# Changes at the interface between a nanobody and a PqqD family protein

The target is a PqqD family protein from an Oscillospiraceae bacterium, and the binder is a nanobody; residues are numbered sequentially along each chain shown.

Target sequence: MMLPRSRHLSLKYKFVVREIDGTHVAVAVGKDNEKFNGMIKLNSSGFFIFNLLKNGDVDLDEIVSKLVEKYDVSAENATEVVNAFLDPFKKNNLLEE

Starting nanobody sequence: QVQLQESGGGLVQAGGSLRLSCAVSGSSLSLVSMDWYRQAPGKQRELVASLTIGGSTNYADSVKGRFTITRDNAKNTVYLQMNSLKPEDTAVYYCHATRGYGRRPLSSIAYWGQGTQVTVSS

Here is the predicted structure of the unmutated complex.
Amino acid sequence: MMLPRSRHLSLKYKFVVREIDGTHVAVAVGKDNEKFNGMIKLNSSGFFIFNLLKNGDVDLDEIVSKLVEKYDVSAENATEVVNAFLDPFKKNNLLEE
Amino acid sequence: QVQLQESGGGLVQAGGSLRLSCAVSGSSLSLVSMDWYRQAPGKQRELVASLTIGGSTNYADSVKGRFTITRDNAKNTVYLQMNSLKPEDTAVYYCHATRGYGRRPLSSIAYWGQGTQVTVSS
Repeated sequence: MMLPRSRHLSLKYKFVVREIDGTHVAVAVGKDNEKFNGMIKLNSSGFFIFNLLKNGDVDLDEIVSKLVEKYDVSAENATEVVNAFLDPFKKNNLLEE
Repeated sequence: QVQLQESGGGLVQAGGSLRLSCAVSGSSLSLVSMDWYRQAPGKQRELVASLTIGGSTNYADSVKGRFTITRDNAKNTVYLQMNSLKPEDTAVYYCHATRGYGRRPLSSIAYWGQGTQVTVSS
């Protein structure tokens, strides 16, 4: 059995992000706000990952590598953090296939 | 899509009571923490009452003992019972829901209702 490579990850909708007193809040813009009407509140680590997804197609390994570099954590711990971040995004259909 | 619809606001004399309702669609109440906020003219929006997924409640000092937040999971509706109302309680009241994942989530998703006006006359 042959498994395909992991897909690149990207956001399904366009978001604008505002920083208010150290808190980052993302909202979908234009017509996408009609499809997703939530406000995504992000802590600093969440904002870092969110920006990688927002700025372009990335794969899981790239996000993990950037977390390891920025926060000096193990690849195993970074992978757990990324999966924990992605889970609510998958459940709310915020990721493009 | 999660949507919140407030109702039950209106004009009431000081000392009176109102019960606000927030009907939730697009999510089960078991998955969200629910809050009531209020905003008086010219003032910042302030938290009035909160209800966690686990059922814990918290109240602003200005409303403790007078306001009670509850939920009815079968109707997917959250309530704010407001007793002994004062003119200072006059505001637009907003229902607010937050869906977090895990104990220390990197993100949470918040939803706001459109608000319902409460006016307390002296």

Nobody has made or tested any nanobody described here: the structures are computed models, and every statement about binding is a prediction.

**Round 1.** The first change was Thr98 to Glu, in the nanobody's long third loop, CDR3. Thr98 made no steady contact with the target. The new version was predicted to bind more tightly and became the current lead. In its model, Glu98 packs against the target's Lys41, on a strand, and forms a salt bridge with it. The likely reason is charge: an acidic side chain now faces a basic one.

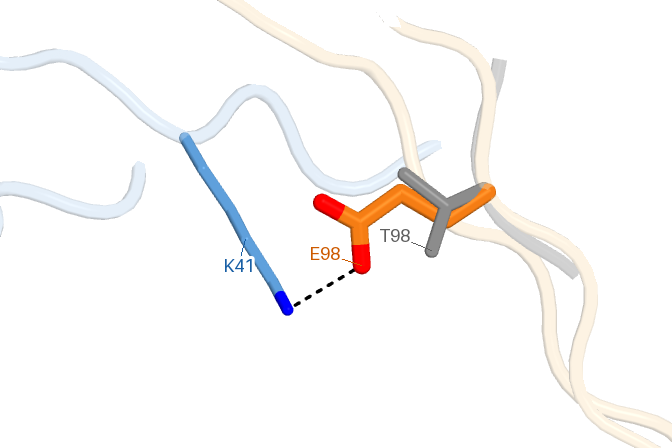
Thr98 to Glu in close-up, with the old side chain in gray, the new one in orange and the target's Lys41 in blue. Here and below, any dashes link polar atoms that lie close in one sampled model; some don't hold up in repeat predictions, and the text doesn't count them.

**Round 2.** Next came Ile109 to Thr, also in CDR3. In the current lead, Ile109 packed on Phe36 and Gly38, in a loop of the target. The change was predicted to bind far more weakly, so the lead stood. The modelling no longer settled on a dependable placement for the nanobody, leaving no new contacts to read. Thr is close to Ile in shape but more polar, which probably suits this greasy contact poorly.

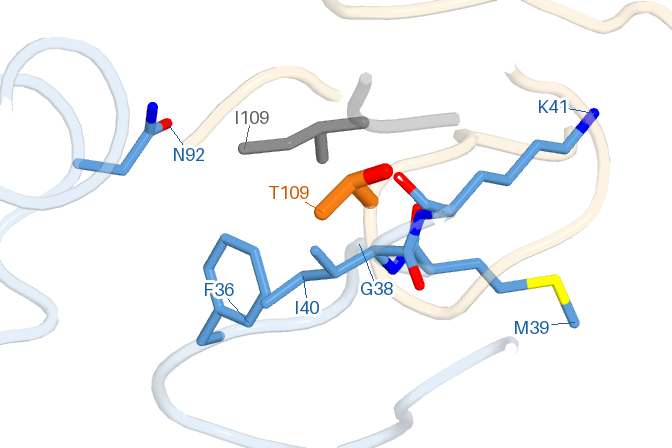
Ile109 to Thr, laid onto the earlier design's pose, with the target's Phe36, Gly38, Met39, Ile40, Lys41 and Asn92.

**Round 3.** Ser107 to Arg altered a CDR3 residue that only grazed the target, lightly touching Ile40, Lys41 and Leu42 on a strand and Pro88 and Phe89 on a helix. Predicted binding was far weaker, and the lead was kept. No trustworthy arrangement of the two proteins emerged. Arg is long and positively charged, and it was probably a poor match for surroundings that are mostly nonpolar and include a Lys.

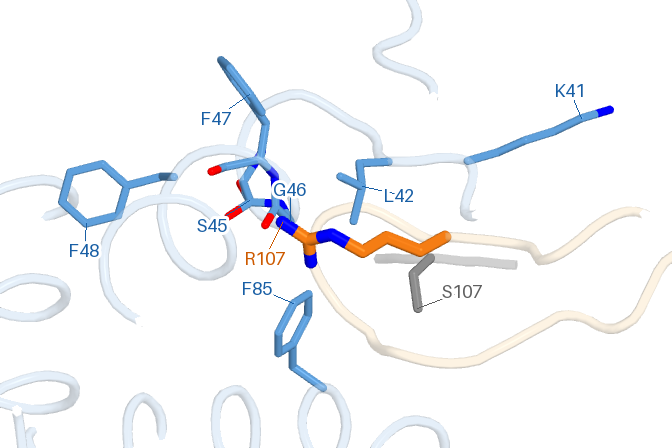
Ser107 to Arg, laid onto the earlier design's pose, with the target's Lys41, Leu42, Ser45, Gly46, Phe47, Phe48 and Phe85.

**Round 4.** Glu98 to Arg returned to the position changed in round 1, where Glu98 packed on the target's Lys41 and held a salt bridge to it. This version was predicted to bind far more weakly and was dropped. The model gave no reliable docking. Arg reverses the charge, so two positive side chains would probably repel each other here.

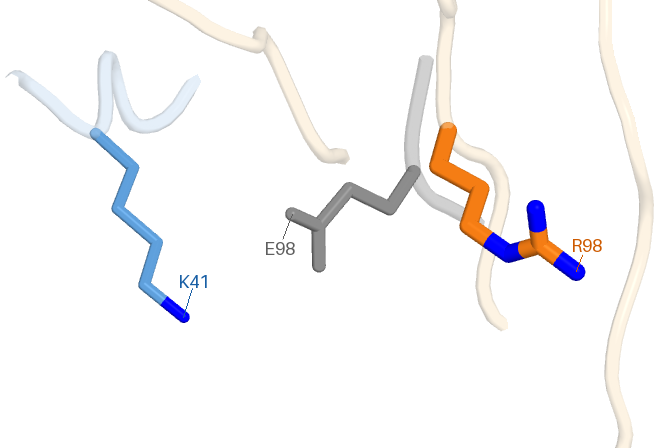
Glu98 to Arg in close-up, with the target's Lys41.

**Round 5.** Tyr101 to Val came next. Tyr101, in CDR3, packed on the target's Pro88 and hydrogen-bonded to Asn92, both on a helix. The prediction was again for far weaker binding, and the lead did not change. The nanobody's position could not be modelled with any certainty. Val has neither an aromatic ring nor a polar group, so it probably cannot replace either part of what Tyr did.

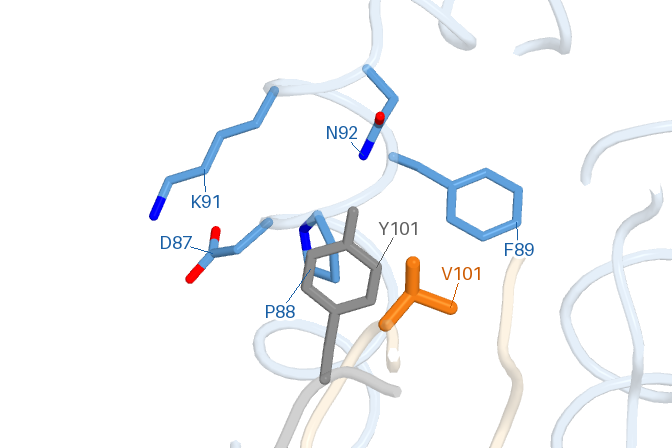
Tyr101 to Val in close-up, with the target's Asp87, Pro88, Phe89, Lys91 and Asn92.

**Round 6.** Tyr111 to His changed a residue near the end of CDR3. Tyr111 packed on Asn37 and Gly38 in the target's loop and hydrogen-bonded to Asn92. With His, the nanobody was predicted to bind far more weakly, and the lead carried on unchanged. The complex was not modelled convincingly. His keeps an aromatic ring, but a smaller and more polar one, which may cover this loop less well.

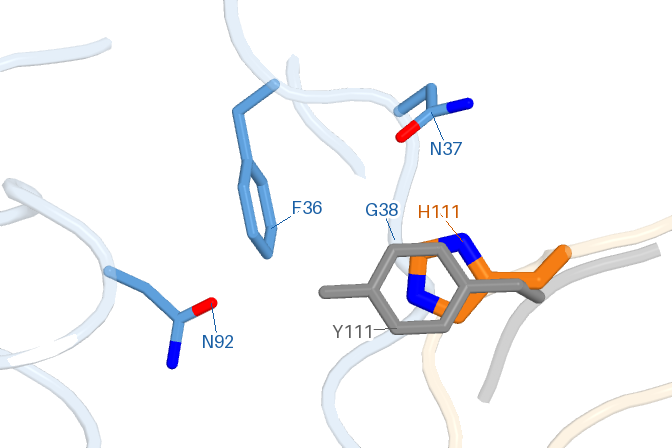
Tyr111 to His, laid onto the earlier design's pose, with the target's Phe36, Asn37, Gly38 and Asn92.

**Round 7.** Glu98 to Met tried an uncharged, flexible side chain where Glu98 packed on Lys41 and formed its salt bridge. Met was predicted to bind far more weakly, and Glu98 was retained. Once more the model offered no firm placement. Met can pack but carries no charge, so it cannot form a salt bridge with Lys41.

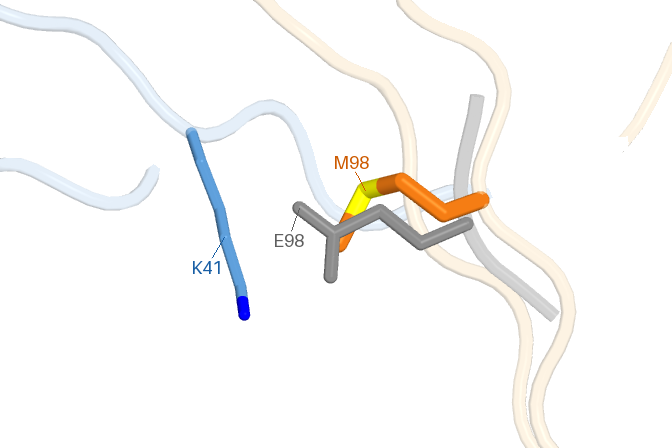
Glu98 to Met in close-up, with the target's Lys41.

**Round 8.** Tyr101 to His put a different ring at the position that packed on Pro88 and hydrogen-bonded to Asn92. It too was predicted to bind far more weakly, and the lead kept its Tyr. The pose was too uncertain to interpret. Being aromatic does not appear to be enough here; His is smaller than Tyr and lacks its hydroxyl group, and either difference may matter.

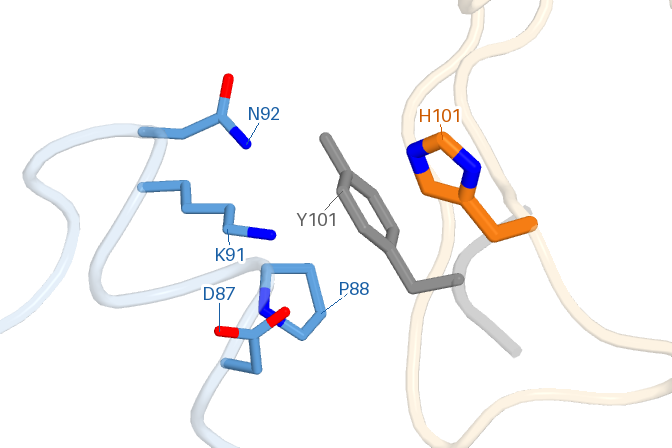
Tyr101 to His, laid onto the earlier design's pose, with the target's Asp87, Pro88, Lys91 and Asn92.

**Round 9.** Ser107 to Val revisited the residue that lightly touched Ile40, Lys41, Leu42, Pro88 and Phe89. This version was predicted to bind far more tightly and became the current lead. Val107 packs on Leu42, Phe85, Pro88 and Phe89, while the neighboring Leu106 gains contact with Ala84 and gives up Ser45 and Gly46. A compact nonpolar side chain probably suits this largely nonpolar patch better than polar Ser.

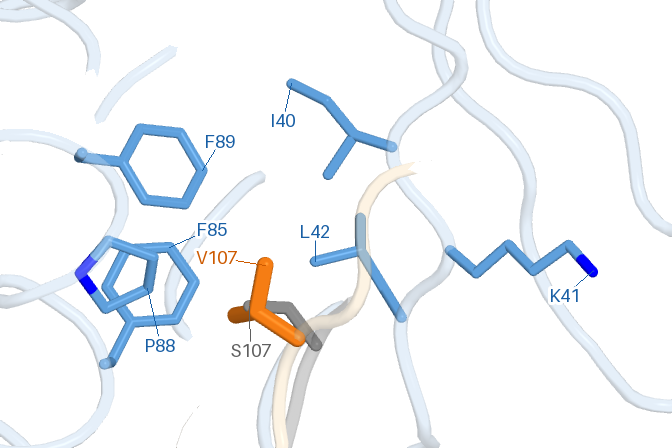
Ser107 to Val in close-up, with the target's Ile40, Lys41, Leu42, Phe85, Pro88 and Phe89.

**Round 10.** Leu29 to Ile moved to CDR1, the first loop, where Leu29 had no steady contact with the target. Predicted binding was about the same, and the lead was left as it was. Ile29 does not make steady contact either. The two side chains are similar in size and equally nonpolar, so little difference would be expected.

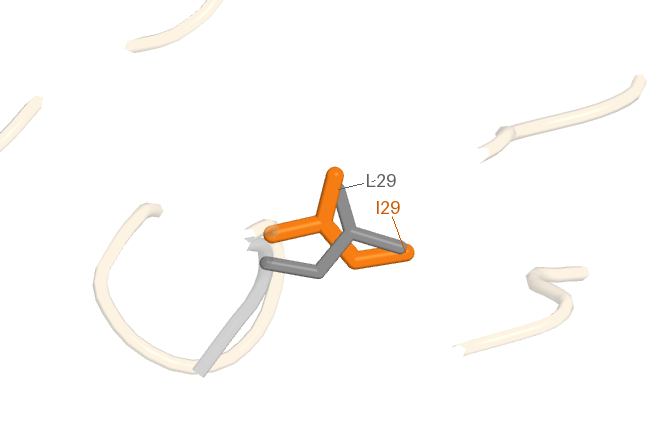
Leu29 to Ile in close-up, with no target residue near enough to be drawn.

**Round 11.** Ser108 to Phe changed a CDR3 residue whose backbone pairs with that of Lys41 on the target's strand. The result was predicted to bind more weakly, and Ser108 stayed in the lead. Phe108 keeps the backbone pairing and adds packing on Lys41, but Leu106 loses its own backbone hydrogen bond with Asn43. The bulk of Phe may have disturbed the loop nearby.

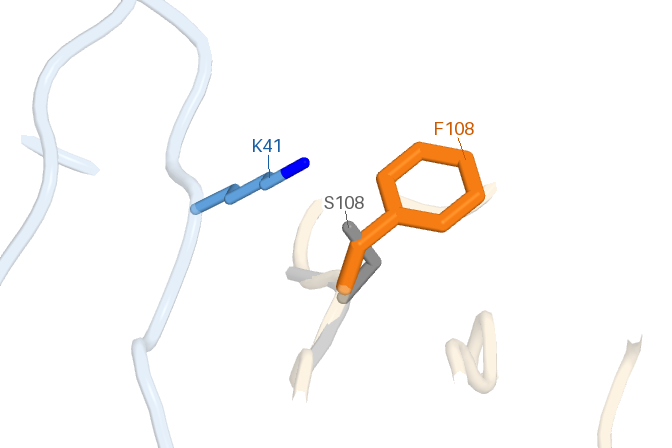
Ser108 to Phe in close-up, with the target's Lys41.

**Round 12.** Glu98 to Gln replaced the acid with its neutral counterpart, at the site where Glu98 packed on Lys41 and made the salt bridge. Binding was predicted to be far weaker, and the change was not carried forward. Gln98 does make a hydrogen bond to Lys41. Because Gln is nearly the same size as Glu, the missing negative charge is the likeliest cause.

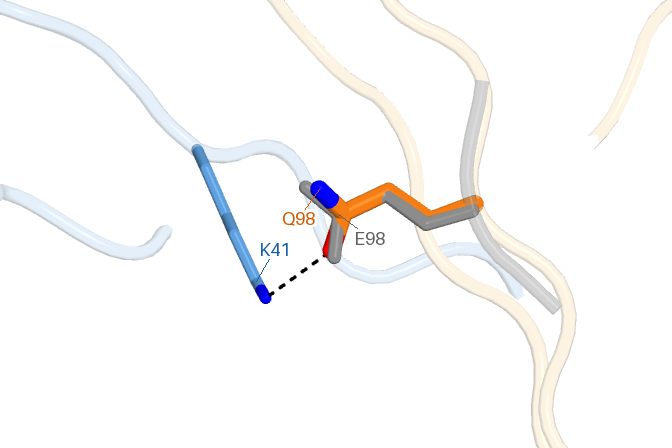
Glu98 to Gln in close-up, with the target's Lys41.

**Round 13.** Ile109 to Val trimmed the side chain that packed on Phe36, Gly38 and Asn92. The prediction was essentially level with the current lead, which was kept. Val109 still packs on Phe36 and Gly38 but no longer on Asn92. Val is slightly smaller and just as nonpolar, which probably explains how little changed.

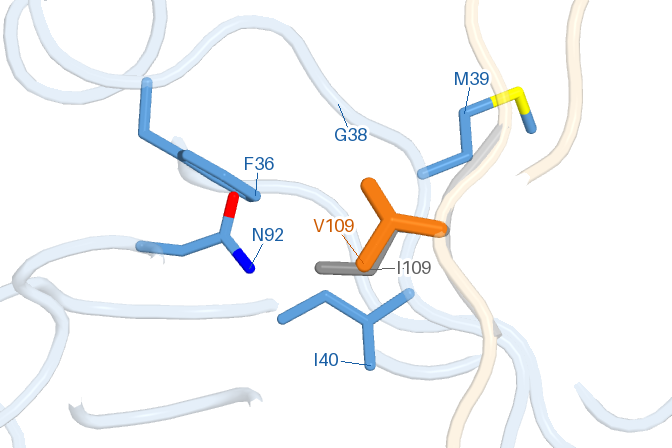
Ile109 to Val in close-up, with the target's Phe36, Gly38, Met39, Ile40 and Asn92.

**Round 14.** Ile109 to Leu kept the size of the side chain but changed its branching, at the same contact with Phe36, Gly38 and Asn92. Predicted strength was again about equal, and Ile stayed in the lead. Leu109 packs on Ile40 instead. Nearby, Leu106 gains Ser45, Val107 loses Phe85, and Tyr101 loses its hydrogen bond to Asn92. The nonpolar character is preserved, and the shifts seem roughly to balance.

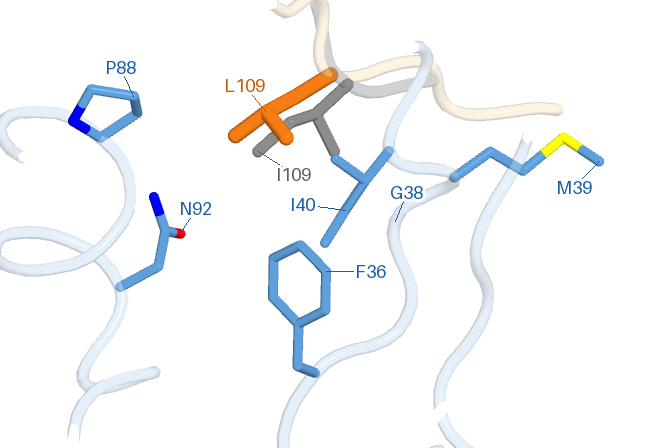
Ile109 to Leu in close-up, with the target's Phe36, Gly38, Met39, Ile40, Pro88 and Asn92.

**Round 15.** Ala110 to Tyr enlarged a small CDR3 residue whose backbone pairs with that of Met39 on the target's strand. The new version was predicted to bind more weakly, so Ala110 remained. Tyr110 keeps the pairing and packs on Val25, Met39 and Lys41, but Glu98 no longer packs on Lys41. The large ring may have crowded Glu98 there, offsetting its own added contacts.

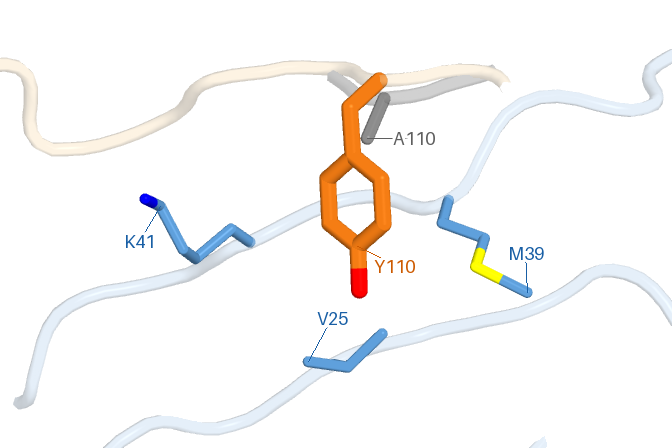
Ala110 to Tyr in close-up, with the target's Val25, Met39 and Lys41.

**Round 16.** Ser108 to Leu placed a nonpolar side chain on the residue whose backbone pairs with Lys41. It was predicted to bind far more weakly and was set aside. The backbone pairing survives, but Leu108 adds no contact of its own, and Glu98 loses its packing on Lys41. The extra bulk may be unwelcome, though the contacts do not account for so large a drop.

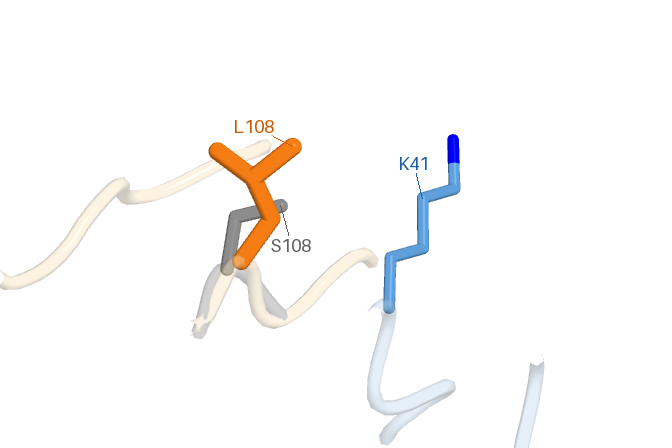
Ser108 to Leu in close-up, with the target's Lys41.

**Round 17.** Ser108 to Asn tested a polar and somewhat larger side chain at the same backbone pairing with Lys41. This, too, was predicted to bind more weakly, and the lead kept Ser. The pairing is intact and no other contact is seen to change, so the model does not show where the loss comes from. Size is one possibility, since Asn is bulkier than Ser.

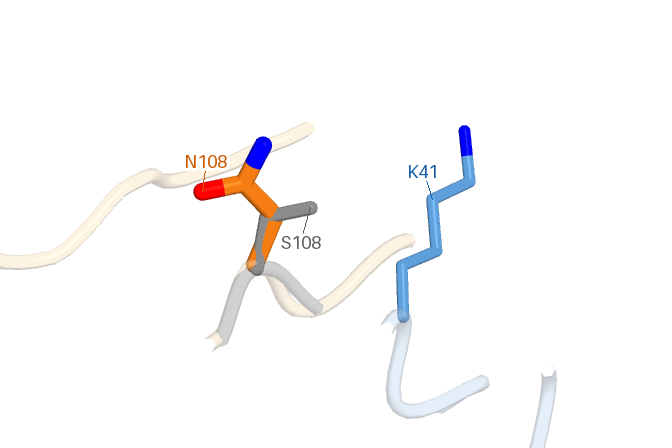
Ser108 to Asn in close-up, with the target's Lys41.

**Round 18.** Gly100 to Ala added a single methyl group in CDR3, at a residue without steady target contact. The variant was predicted to bind more tightly and replaced the current lead. Ala100 does not touch the target either; instead, Leu106 moves from Val81, Ala84 and Phe85 to Ser45 and Gly46. These contacts do not clearly explain the gain, but Ala is less flexible than Gly and may steady the loop.

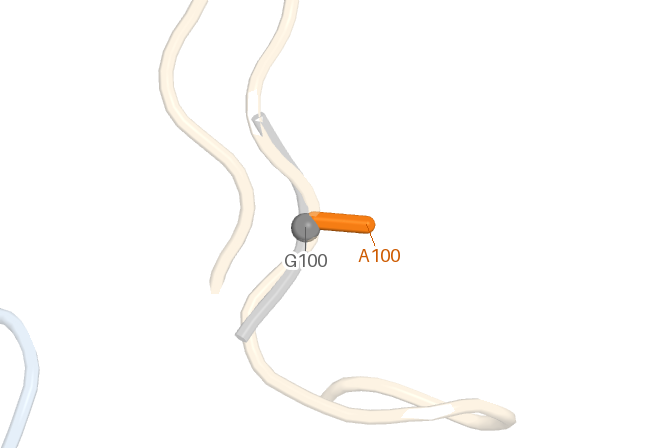
Gly100 to Ala in close-up, with no target residue near enough to be drawn.

**Round 19.** Arg104 to Tyr changed another CDR3 residue with no steady contact. It was predicted to bind far more weakly, and the lead was retained. Tyr104 packs on Val81, Leu106 gains Ala84 and Phe85, and Val107 gains Leu42, while Leu106 loses its packing on Asn43. With more contacts gained than lost, the model offers no clear reason for the decline.

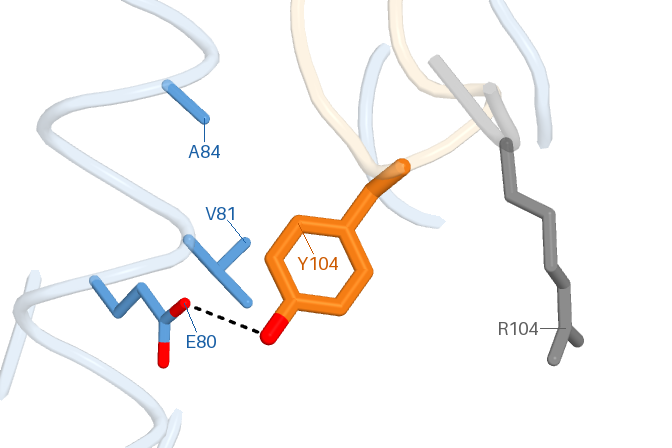
Arg104 to Tyr, with the old nanobody laid onto the new pose and the target's Glu80, Val81 and Ala84.

The best design overall was the one from round 18, which carries Thr98 to Glu, Ser107 to Val and Gly100 to Ala. It is predicted to bind far more tightly than the starting nanobody.

Final nanobody sequence: QVQLQESGGGLVQAGGSLRLSCAVSGSSLSLVSMDWYRQAPGKQRELVASLTIGGSTNYADSVKGRFTITRDNAKNTVYLQMNSLKPEDTAVYYCHAERAYGRRPLVSIAYWGQGTQVTVSS

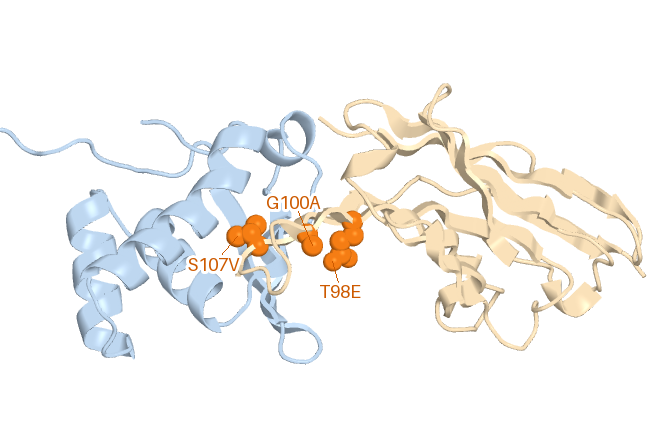
The whole final complex, with the target in pale blue, the nanobody in pale orange and the side chains that differ from the start as orange spheres.

**What this target wants from a binder**

The predictions favor a CDR3 that lies along the target's strand, with the backbones of Leu106, Ser108 and Ala110 pairing with Asn43, Lys41 and Met39. Side chains at 108 and 110 are best kept small: every larger one tried was predicted to weaken binding, although size alone does not rank the three tried at 108.

Position 98 calls for a negative charge facing the target's Lys41. Arg, Met and Gln all fell far behind Glu, so a hydrogen bond alone looks like a poor substitute. Position 107 favors a compact nonpolar side chain against Leu42, Phe85, Pro88 and Phe89, and a long charged one is best avoided. Position 109 accepts Ile, Val or Leu about equally but not polar Thr.

Tyr is favored at 101, against Pro88 and Asn92, and at 111, against Asn37 and Gly38, though only His was tried at 111. The hydrogen bond from Tyr101 may not be decisive, since round 14 lost it at little predicted cost.

Positions without direct contact still matter: Ala at 100 and Arg at 104 were preferred for reasons the contacts leave open. Gln1 and Val2, in the framework, also touch the target's loop around Asn37, but neither was varied, so their importance is untested even in the models.